A binder for this NUDIX hydrolase from Phyllobacteriaceae must cover a surface of mixed chemistry. Exposed hydrophobic side chains lie among charged groups and open backbone carbonyls, and a partner that buries the former must also make up for any water it strips from the rest.

Target: MRKKKAKVFAKKGKTLRQVGALPYRIGPDGDIEVMLVTSRRKGRFILPKGWKMKGKTKPAAAAQEATEEAGVIGAPPESSVGRYRYQKRLGSVKAAIFVTIFPICVQRQLSKWPEQRERKRVWVKPSKAVTLIDEPGLAGLVADARCDGFRLGGAATNGTGEGKRASRA

Starting design, an 84-residue minibinder: DDETDNSPATRRRLRRQILRQLRRLRRIIRRFKRLGSPLYAKYVNLVDTDDDGWKDIEAENLRIILKNLRRKVRRRRRELRRAQ

Predicted complex (target, then binder):
Amino acid sequence: MRKKKAKVFAKKGKTLRQVGALPYRIGPDGDIEVMLVTSRRKGRFILPKGWKMKGKTKPAAAAQEATEEAGVIGAPPESSVGRYRYQKRLGSVKAAIFVTIFPICVQRQLSKWPEQRERKRVWVKPSKAVTLIDEPGLAGLVADARCDGFRLGGAATNGTGEGKRASRA
Amino acid sequence: DDETDNSPATRRRLRRQILRQLRRLRRIIRRFKRLGSPLYAKYVNLVDTDDDGWKDIEAENLRIILKNLRRKVRRRRRELRRAQ
């Protein structure tokens, strides 16, 4: 149903937009881990994502995609970590799709979830996620989010602005 | 393979297989560079050289990763053949 509308948009040359989630947690060593899921058809590592939802904000839609595709629950912030572009064949045309990604601090991981039979999920360090992801724009977003504009664990969990470890060389 | 086996020996074996696939990917990406293929720029930043970052991953997840990397190697090899 939504794919038919996307084909019409693509034939008219209109920009296609999705929202997605970067599920993350603080591992036992204090380092961030991110969750990847596999795509349905080709089994490629991606983030949970989907079309915008009528009556939902982009962050809320991203959180719902994380629950449906990855079986994780968390509150998204208002701000995204960025967006990336990928190409998808829609009928006779190739269309660019832009995906805005919101970080989701995972509060709960479900043992049963809607797309459990269709998708695998894995927790990995961001440096490994960069290696596993085929789409260069998505890989770059994960790397950038870790470095500069991404404030997942240290500031949020500490509340004092304290670094990861005072004694780390 | 016992798909439920999460022993340290199984995890070590799966990590070695993962590292082998990563070495194969690096070799293919270097071939794109030598050929002057535009695919080099596409893939060069996706190469991982940190072999220690795969420890502490459960065997179930290592199996998923390994299956994905094997598919990726096959796809890069097809692309390499087309570029030659």
């Amino acid at each position: 149903m939504r794919k038919k509308k996307a084909k019409v948009f693509a034939k008219k040359g209109k920009t296609l937009r999705q929202v997605g989630a970067l599920p993350y947690r603080i591992g036992p060593d204090g380092d961030i881990e991110v969750m990847l899921v596999t795509s349905r058809r080709k089994g490629r590592f991606i983030l949970p994502k989907g079309w915008k939802m009528k009556g939902k904000t982009k962050p809320a839609a991203a959180a719902q995609e994380a629950t449906e595709e990855a079986g994780v629950i968390g509150a998204p912030p208002e701000s995204s970590v960025g967006r990336y572009r990928y190409q998808k064949r829609l009928g006779s045309v190739k269309a660019a799709i832009f995906v805005t990604i919101f970080p989701i601090c995972v509060q709960r991981q479900l043992s049963k979830w809607p797309e459990q039979r269709e998708r695998k999920r894995v927790w990995v360090k961001p440096s490994k996620a960069v290696t596993l992801i085929d789409e260069p724009g998505l890989a770059g977003l994960v790397a950038d989010a870790r470095c500069d504009g991404f404030r997942l664990g240290g500031a949020a969990t500490n509340g004092t602005g304290e670094g990861k470890r005072a004694s780390r060389a | 393979d016992d798909e439920t086996d999460n022993s340290p020996a199984t995890r070590r074996r799966l990590r070695r297989q993962i590292l082998r696939q990563l070495r194969r990917l690096r070799r293919i990406i270097r071939r794109f560079k030598r050929l002057g293929s535009p695919l080099y720029a596409k893939y060069v930043n996706l190469v991982d050289t940190d072999d220690d970052g795969w420890k502490d991953i459960e065997a179930e997840n290592l199996r998923i990763i390994l299956k994905n990397l094997r598919r990726k190697v096959r796809r890069r090899r097809r692309e390499l053949r087309r570029a030659q």

Every structure and outcome here is computed, and none has been checked by experiment. Each variant is built on the best design so far, called the working design, and is compared with it.

The first edit, L69F, enlarges a leucine in the binder's third helix that rests on the target's L132. Were the binder to take it on, the predicted result would be a large loss of binding. The ring reaches the target's T131 as well as L132, and new contacts appear elsewhere, including a salt bridge from the binder's E60 to the target's K120. These gains do not explain the loss, though the ring may fit less comfortably than leucine.

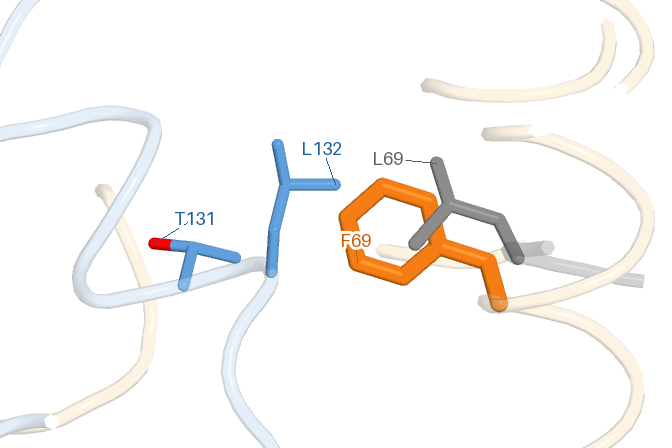
L69F beside the target's T131 and L132, with the old side chain gray, the new one orange and the target's residues blue. Here and below, any dashes link polar atoms that lie close in one sampled model; the text goes by what most predictions agree on, which may be fewer bonds.

L22T changes a first-helix leucine that only grazes the target's T131. Relative to the working design, it makes a much poorer predicted binder, with no reliable placement on the target. So faint a contact hardly accounts for this. Threonine, polar and less suited to helices, may disturb the binder's own fold.

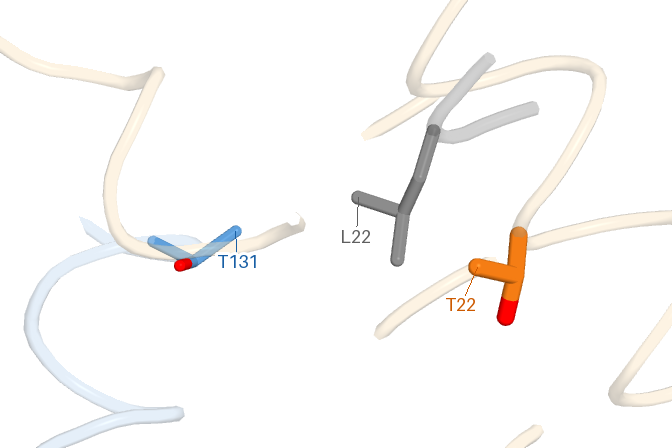
L22T with the target's T131.

N68D and K72A come together in the third helix. N68 hydrogen-bonds to the backbone of the target's G43 and lies against F45, while K72 bonds to the backbone of T131 and L132 and pairs with D134. According to the prediction, this variant binds far worse and has no dependable pose. Both edits remove hydrogen-bond donors, a plausible cause, but their effects cannot be separated.

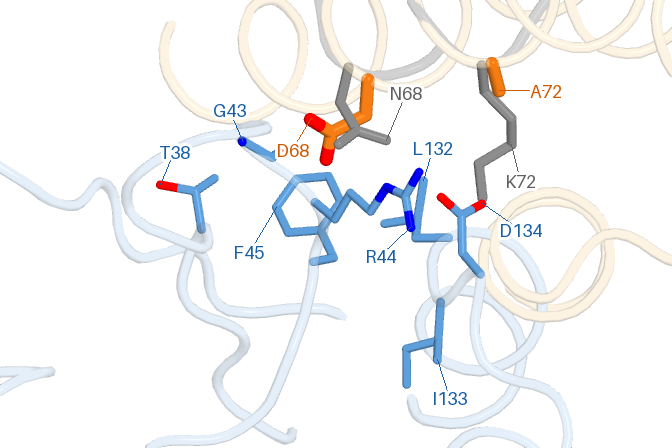
N68D and K72A among the target's G43, R44, F45, L132 and D134.

R71D reverses the charge of a third-helix residue that hydrogen-bonds to the backbone of the target's K42. If it is introduced, binding is expected to improve, and the edit joins the working design. The aspartate makes no steady contact in this model, but the binder's I65 now also touches the target's F45. With the target's K42 and R44 nearby, a negative charge probably suits the neighborhood better than a positive one.

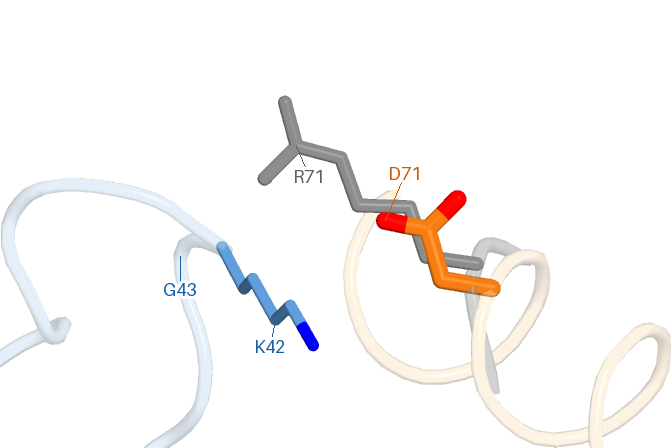
R71D near the target's K42 and G43.

D48I replaces a loop aspartate that lies against the target's K128 and T131 and forms a salt bridge with K128. Were the binder to adopt it, predicted binding would fall. Isoleucine finds no lasting contact, and the binder's K72 loses its bond to the T131 backbone. A hydrocarbon side chain presumably offers the target's lysine nothing to replace the lost charge.

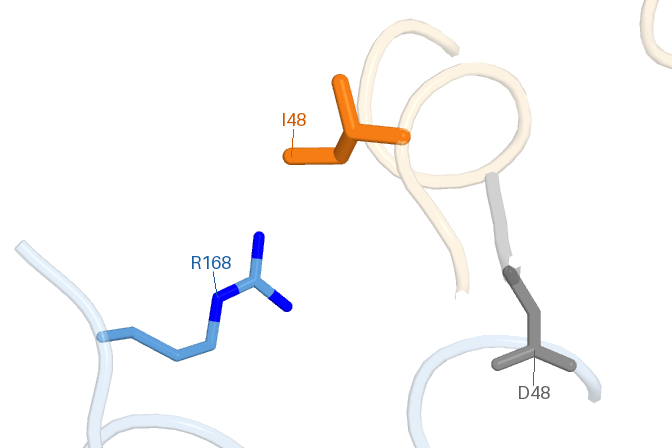
D48I, drawn with the target's R168.

I65L moves a methyl branch in a third-helix residue that sits against the target's F45 and L132. Compared with the working design, the variant is a far poorer binder in the model, and its position on the target becomes uncertain. The two side chains are isomers, so the likely issue is shape: this hydrophobic patch seems to need the branch close to the binder's backbone.

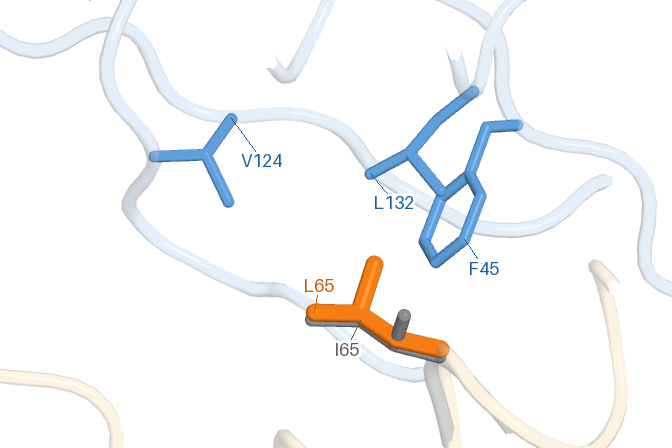
I65L with the target's F45, V124 and L132.

L22T now returns, in a design that carries R71D, where the leucine still just brushes the target's T131. The prediction has this variant binding far worse, again without a trustworthy pose. The repeat is consistent with a structural role for this leucine within the binder.

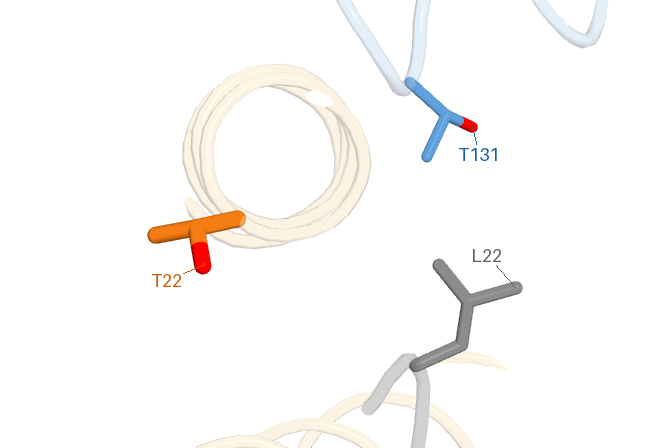
L22T and the target's T131.

L46Y alters a second-helix leucine in light contact with the target's V130, T131, I133, D134 and A139. If tyrosine is put here, modelled binding weakens greatly, and no clear pose emerges. Light contacts need not mean spare room, and the long, rigid ring may not fit against the target's helices.

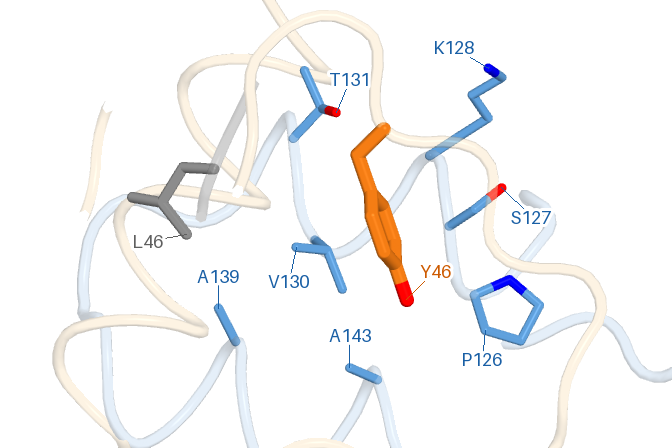
L46Y near the target's V130, T131, A139 and A143.

K72Q changes, on its own, the lysine that bonds to the backbone of the target's T131 and L132 and pairs with D134. Were the binder to carry it, the computed result would be a severe loss of binding, with no settled placement. Glutamine can donate hydrogen bonds but is shorter and neutral. The carbonyls at the end of this target helix probably favor a positive charge.

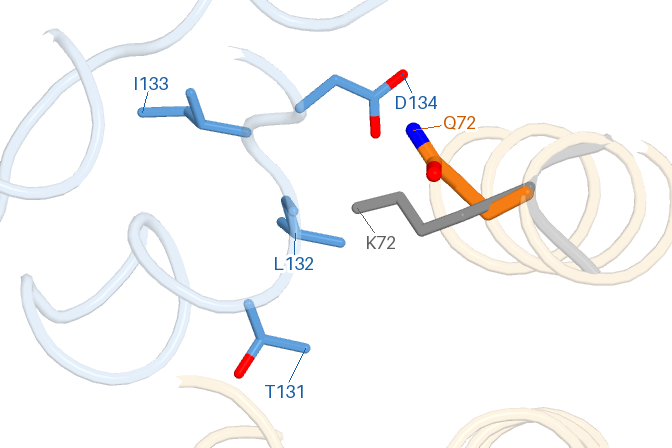
K72Q facing the target's T131, L132, I133 and D134.

I64L swaps isomers at a third-helix position that touches the target's F45, K120 and V122. Relative to the working design, it makes a better predicted binder and is carried forward. Leucine keeps F45 and K120 and trades V122 for T38. The binder's K72 gains a bond to the target's I133 backbone, while its D50 loses a salt bridge to K128. Leucine may match this stretch of strand better, and it also favors a helix more than isoleucine does.

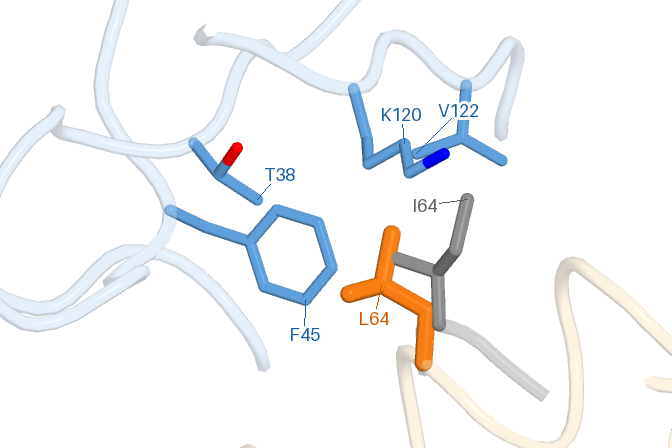
I64L against the target's T38, F45, K120 and V122.

D48Y and L69N are made together. The loop's D48 lies against the target's S127 and K128, pairs with that lysine and shares a backbone hydrogen bond with T131, while L69 covers L132. According to the prediction, the variant binds far worse and cannot be placed with confidence. It gives up both a charge pair and a hydrophobic contact, and either could be responsible.

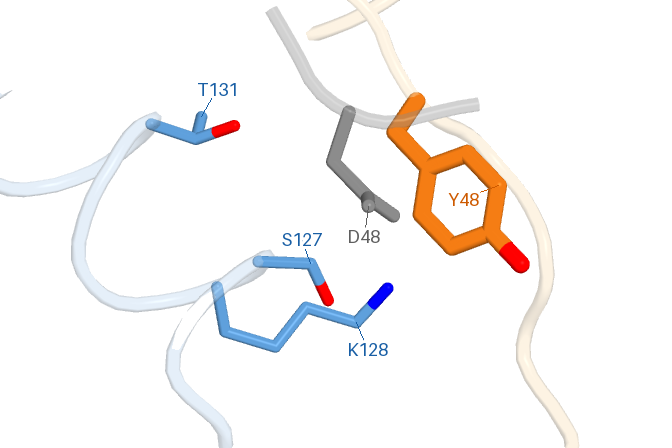
D48Y with the target's S127, K128 and T131.

L46Y is tried again, now that the leucine touches the target's P136 and A139 and shares a backbone hydrogen bond with T131. If it is introduced here, binding is expected to weaken sharply. Once more the pose is uncertain, which suggests that I64L has opened no room for the ring.

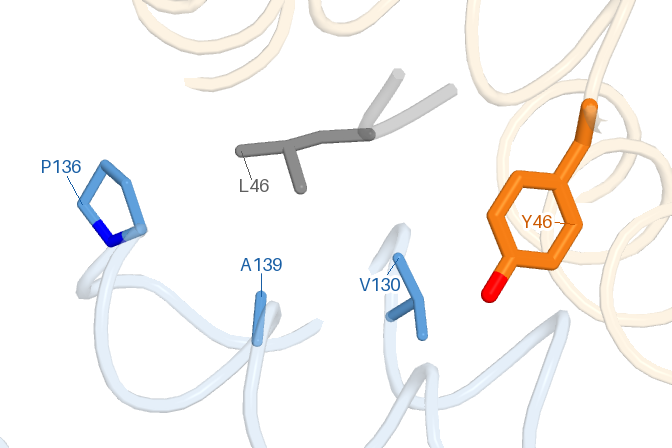
L46Y beside the target's V130, P136 and A139.

D50Q lengthens and neutralizes a loop residue joined to the target's K128 by a backbone hydrogen bond. Were the binder to take it on, predicted binding would drop steeply, leaving no reliable pose. A backbone bond does not explain a side-chain preference, but a short polar group may help hold the loop in shape.

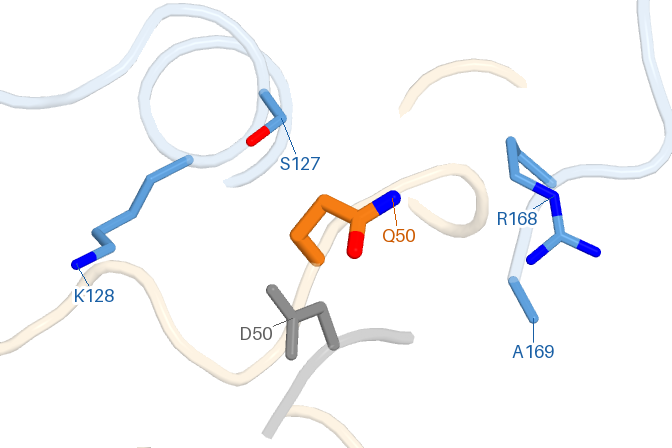
D50Q, drawn with the target's S127, K128, R168 and A169.

L46N puts a polar side chain of similar size in place of the leucine that meets the target's P136 and A139. Against the working design, this is a far poorer binder in the model, with no firm placement. Taken with the tyrosine variants, it suggests that the position needs both moderate size and a nonpolar surface.

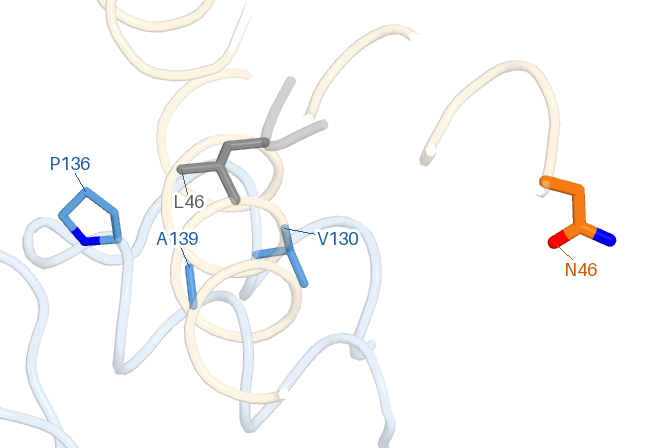
L46N beside the target's V130, P136 and A139.

K72H replaces the lysine that now bonds to the backbone of the target's T131, L132 and I133. The prediction is that this variant binds far worse, and its pose is unresolved. Histidine is short and mostly uncharged at neutral pH, so like glutamine it probably cannot stand in for an ammonium group among three carbonyls.

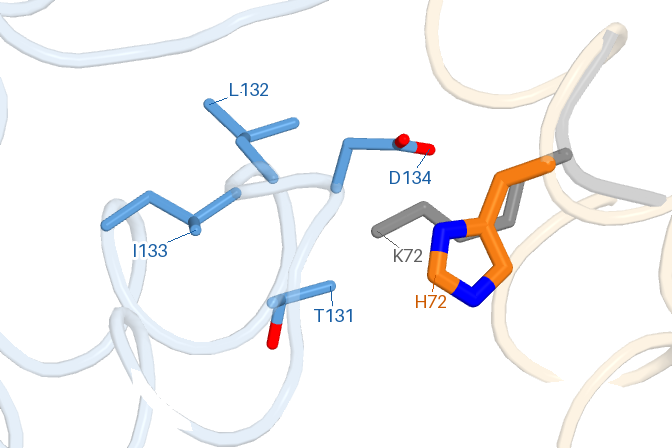
K72H facing the target's T131, L132, I133 and D134.

I29L and D50S arrive as a pair. I29, in the first helix, has no steady contact with the target, and D50 has its backbone bond to the target's K128. If both are introduced, computed binding improves, and both enter the working design. L29 also makes no lasting contact, while S50 keeps the backbone bond and adds another hydrogen bond to K128. In the second helix, Y40 meets the target's P136 as K42 and L46 leave it, and Y43 bonds to the backbone of the target's T131 and I133. Serine fits the idea of a short polar loop residue, but neither edit can be credited alone.

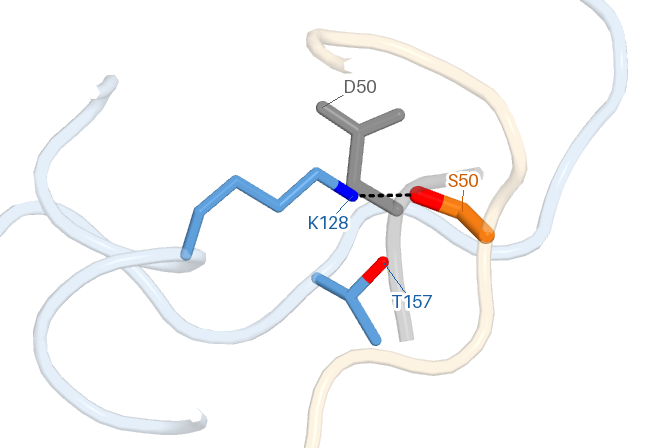
D50S, drawn with the target's K128 and T157.

V47T and D48W change neighboring loop residues. V47 skims the target's T131, whereas D48 hydrogen-bonds to S127, pairs with K128 and shares a backbone bond with T131. Were the binder to take on both, the predicted result would be a large loss of binding. The pose shifts, T47 makes no steady contact, and W48 merely rests on T131. The binder's K72 regains its salt bridge to D134, but the recent contacts of Y40 and Y43 vanish. Losing the aspartate is a likely cause, although V47T may contribute.

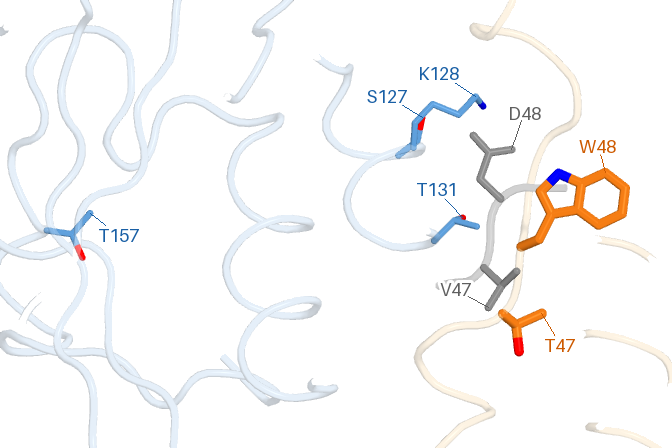
V47T and D48W with the target's S127, K128 and T131.

W54A removes a loop tryptophan's ring, which lies across the target's K128 and L132. Relative to the working design, it makes a much poorer predicted binder, with no convincing pose. A methyl group presumably cannot cover both the leucine and the hydrocarbon stem of the lysine.

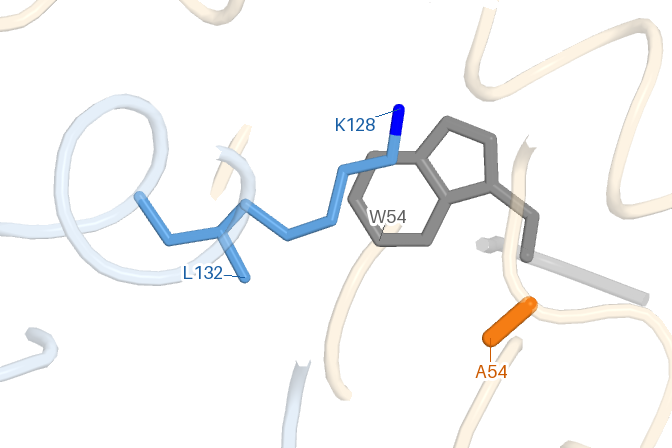
W54A with the target's K128 and L132.

The best design overall carries I29L, D50S, I64L and R71D. It is predicted to bind far better than the starting design, with a confidently modelled interface in which D71 now forms a salt bridge to the target's R44.

Final design: DDETDNSPATRRRLRRQILRQLRRLRRILRRFKRLGSPLYAKYVNLVDTSDDGWKDIEAENLRLILKNLRDKVRRRRRELRRAQ

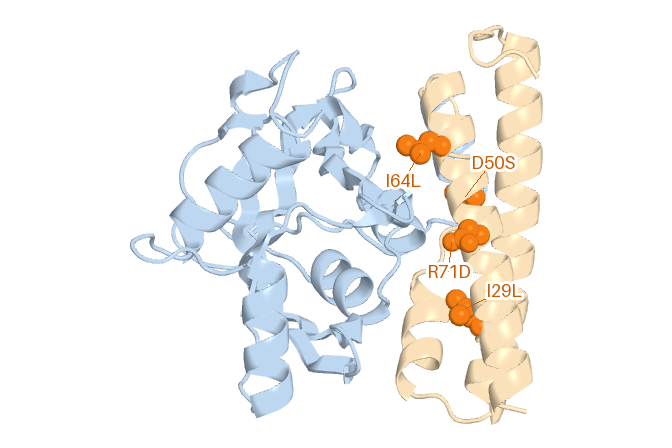
The whole final complex, with the target pale blue, the binder pale orange and the side chains that differ from the start as orange spheres.

The predictions favor a binder that covers the target's F45 and L132 with closely fitted hydrophobic side chains: leucine at 64, isoleucine at 65, leucine at 69 and tryptophan at 54. They also favor leucine at 46, facing the target's V130 and A143, and at 22, where it may support the fold.

Around this patch, the models prefer lysine at 72 for the backbone of the target's T131 to I133, aspartate at 48 and a short polar residue at 50 for K128, and aspartate at 71 near R44. The binder's Y43 and N68 add hydrogen bonds to the target's backbone, though neither was changed alone. The edits to avoid, by these predictions, are rings at 46 or 69, polar residues at 22 or 46, glutamine at 50, a small residue at 54, and loss of the charge at 48 or 72. Even isomers deserve care, since the swap of isoleucine for leucine that is favored at 64 is strongly disfavored at 65.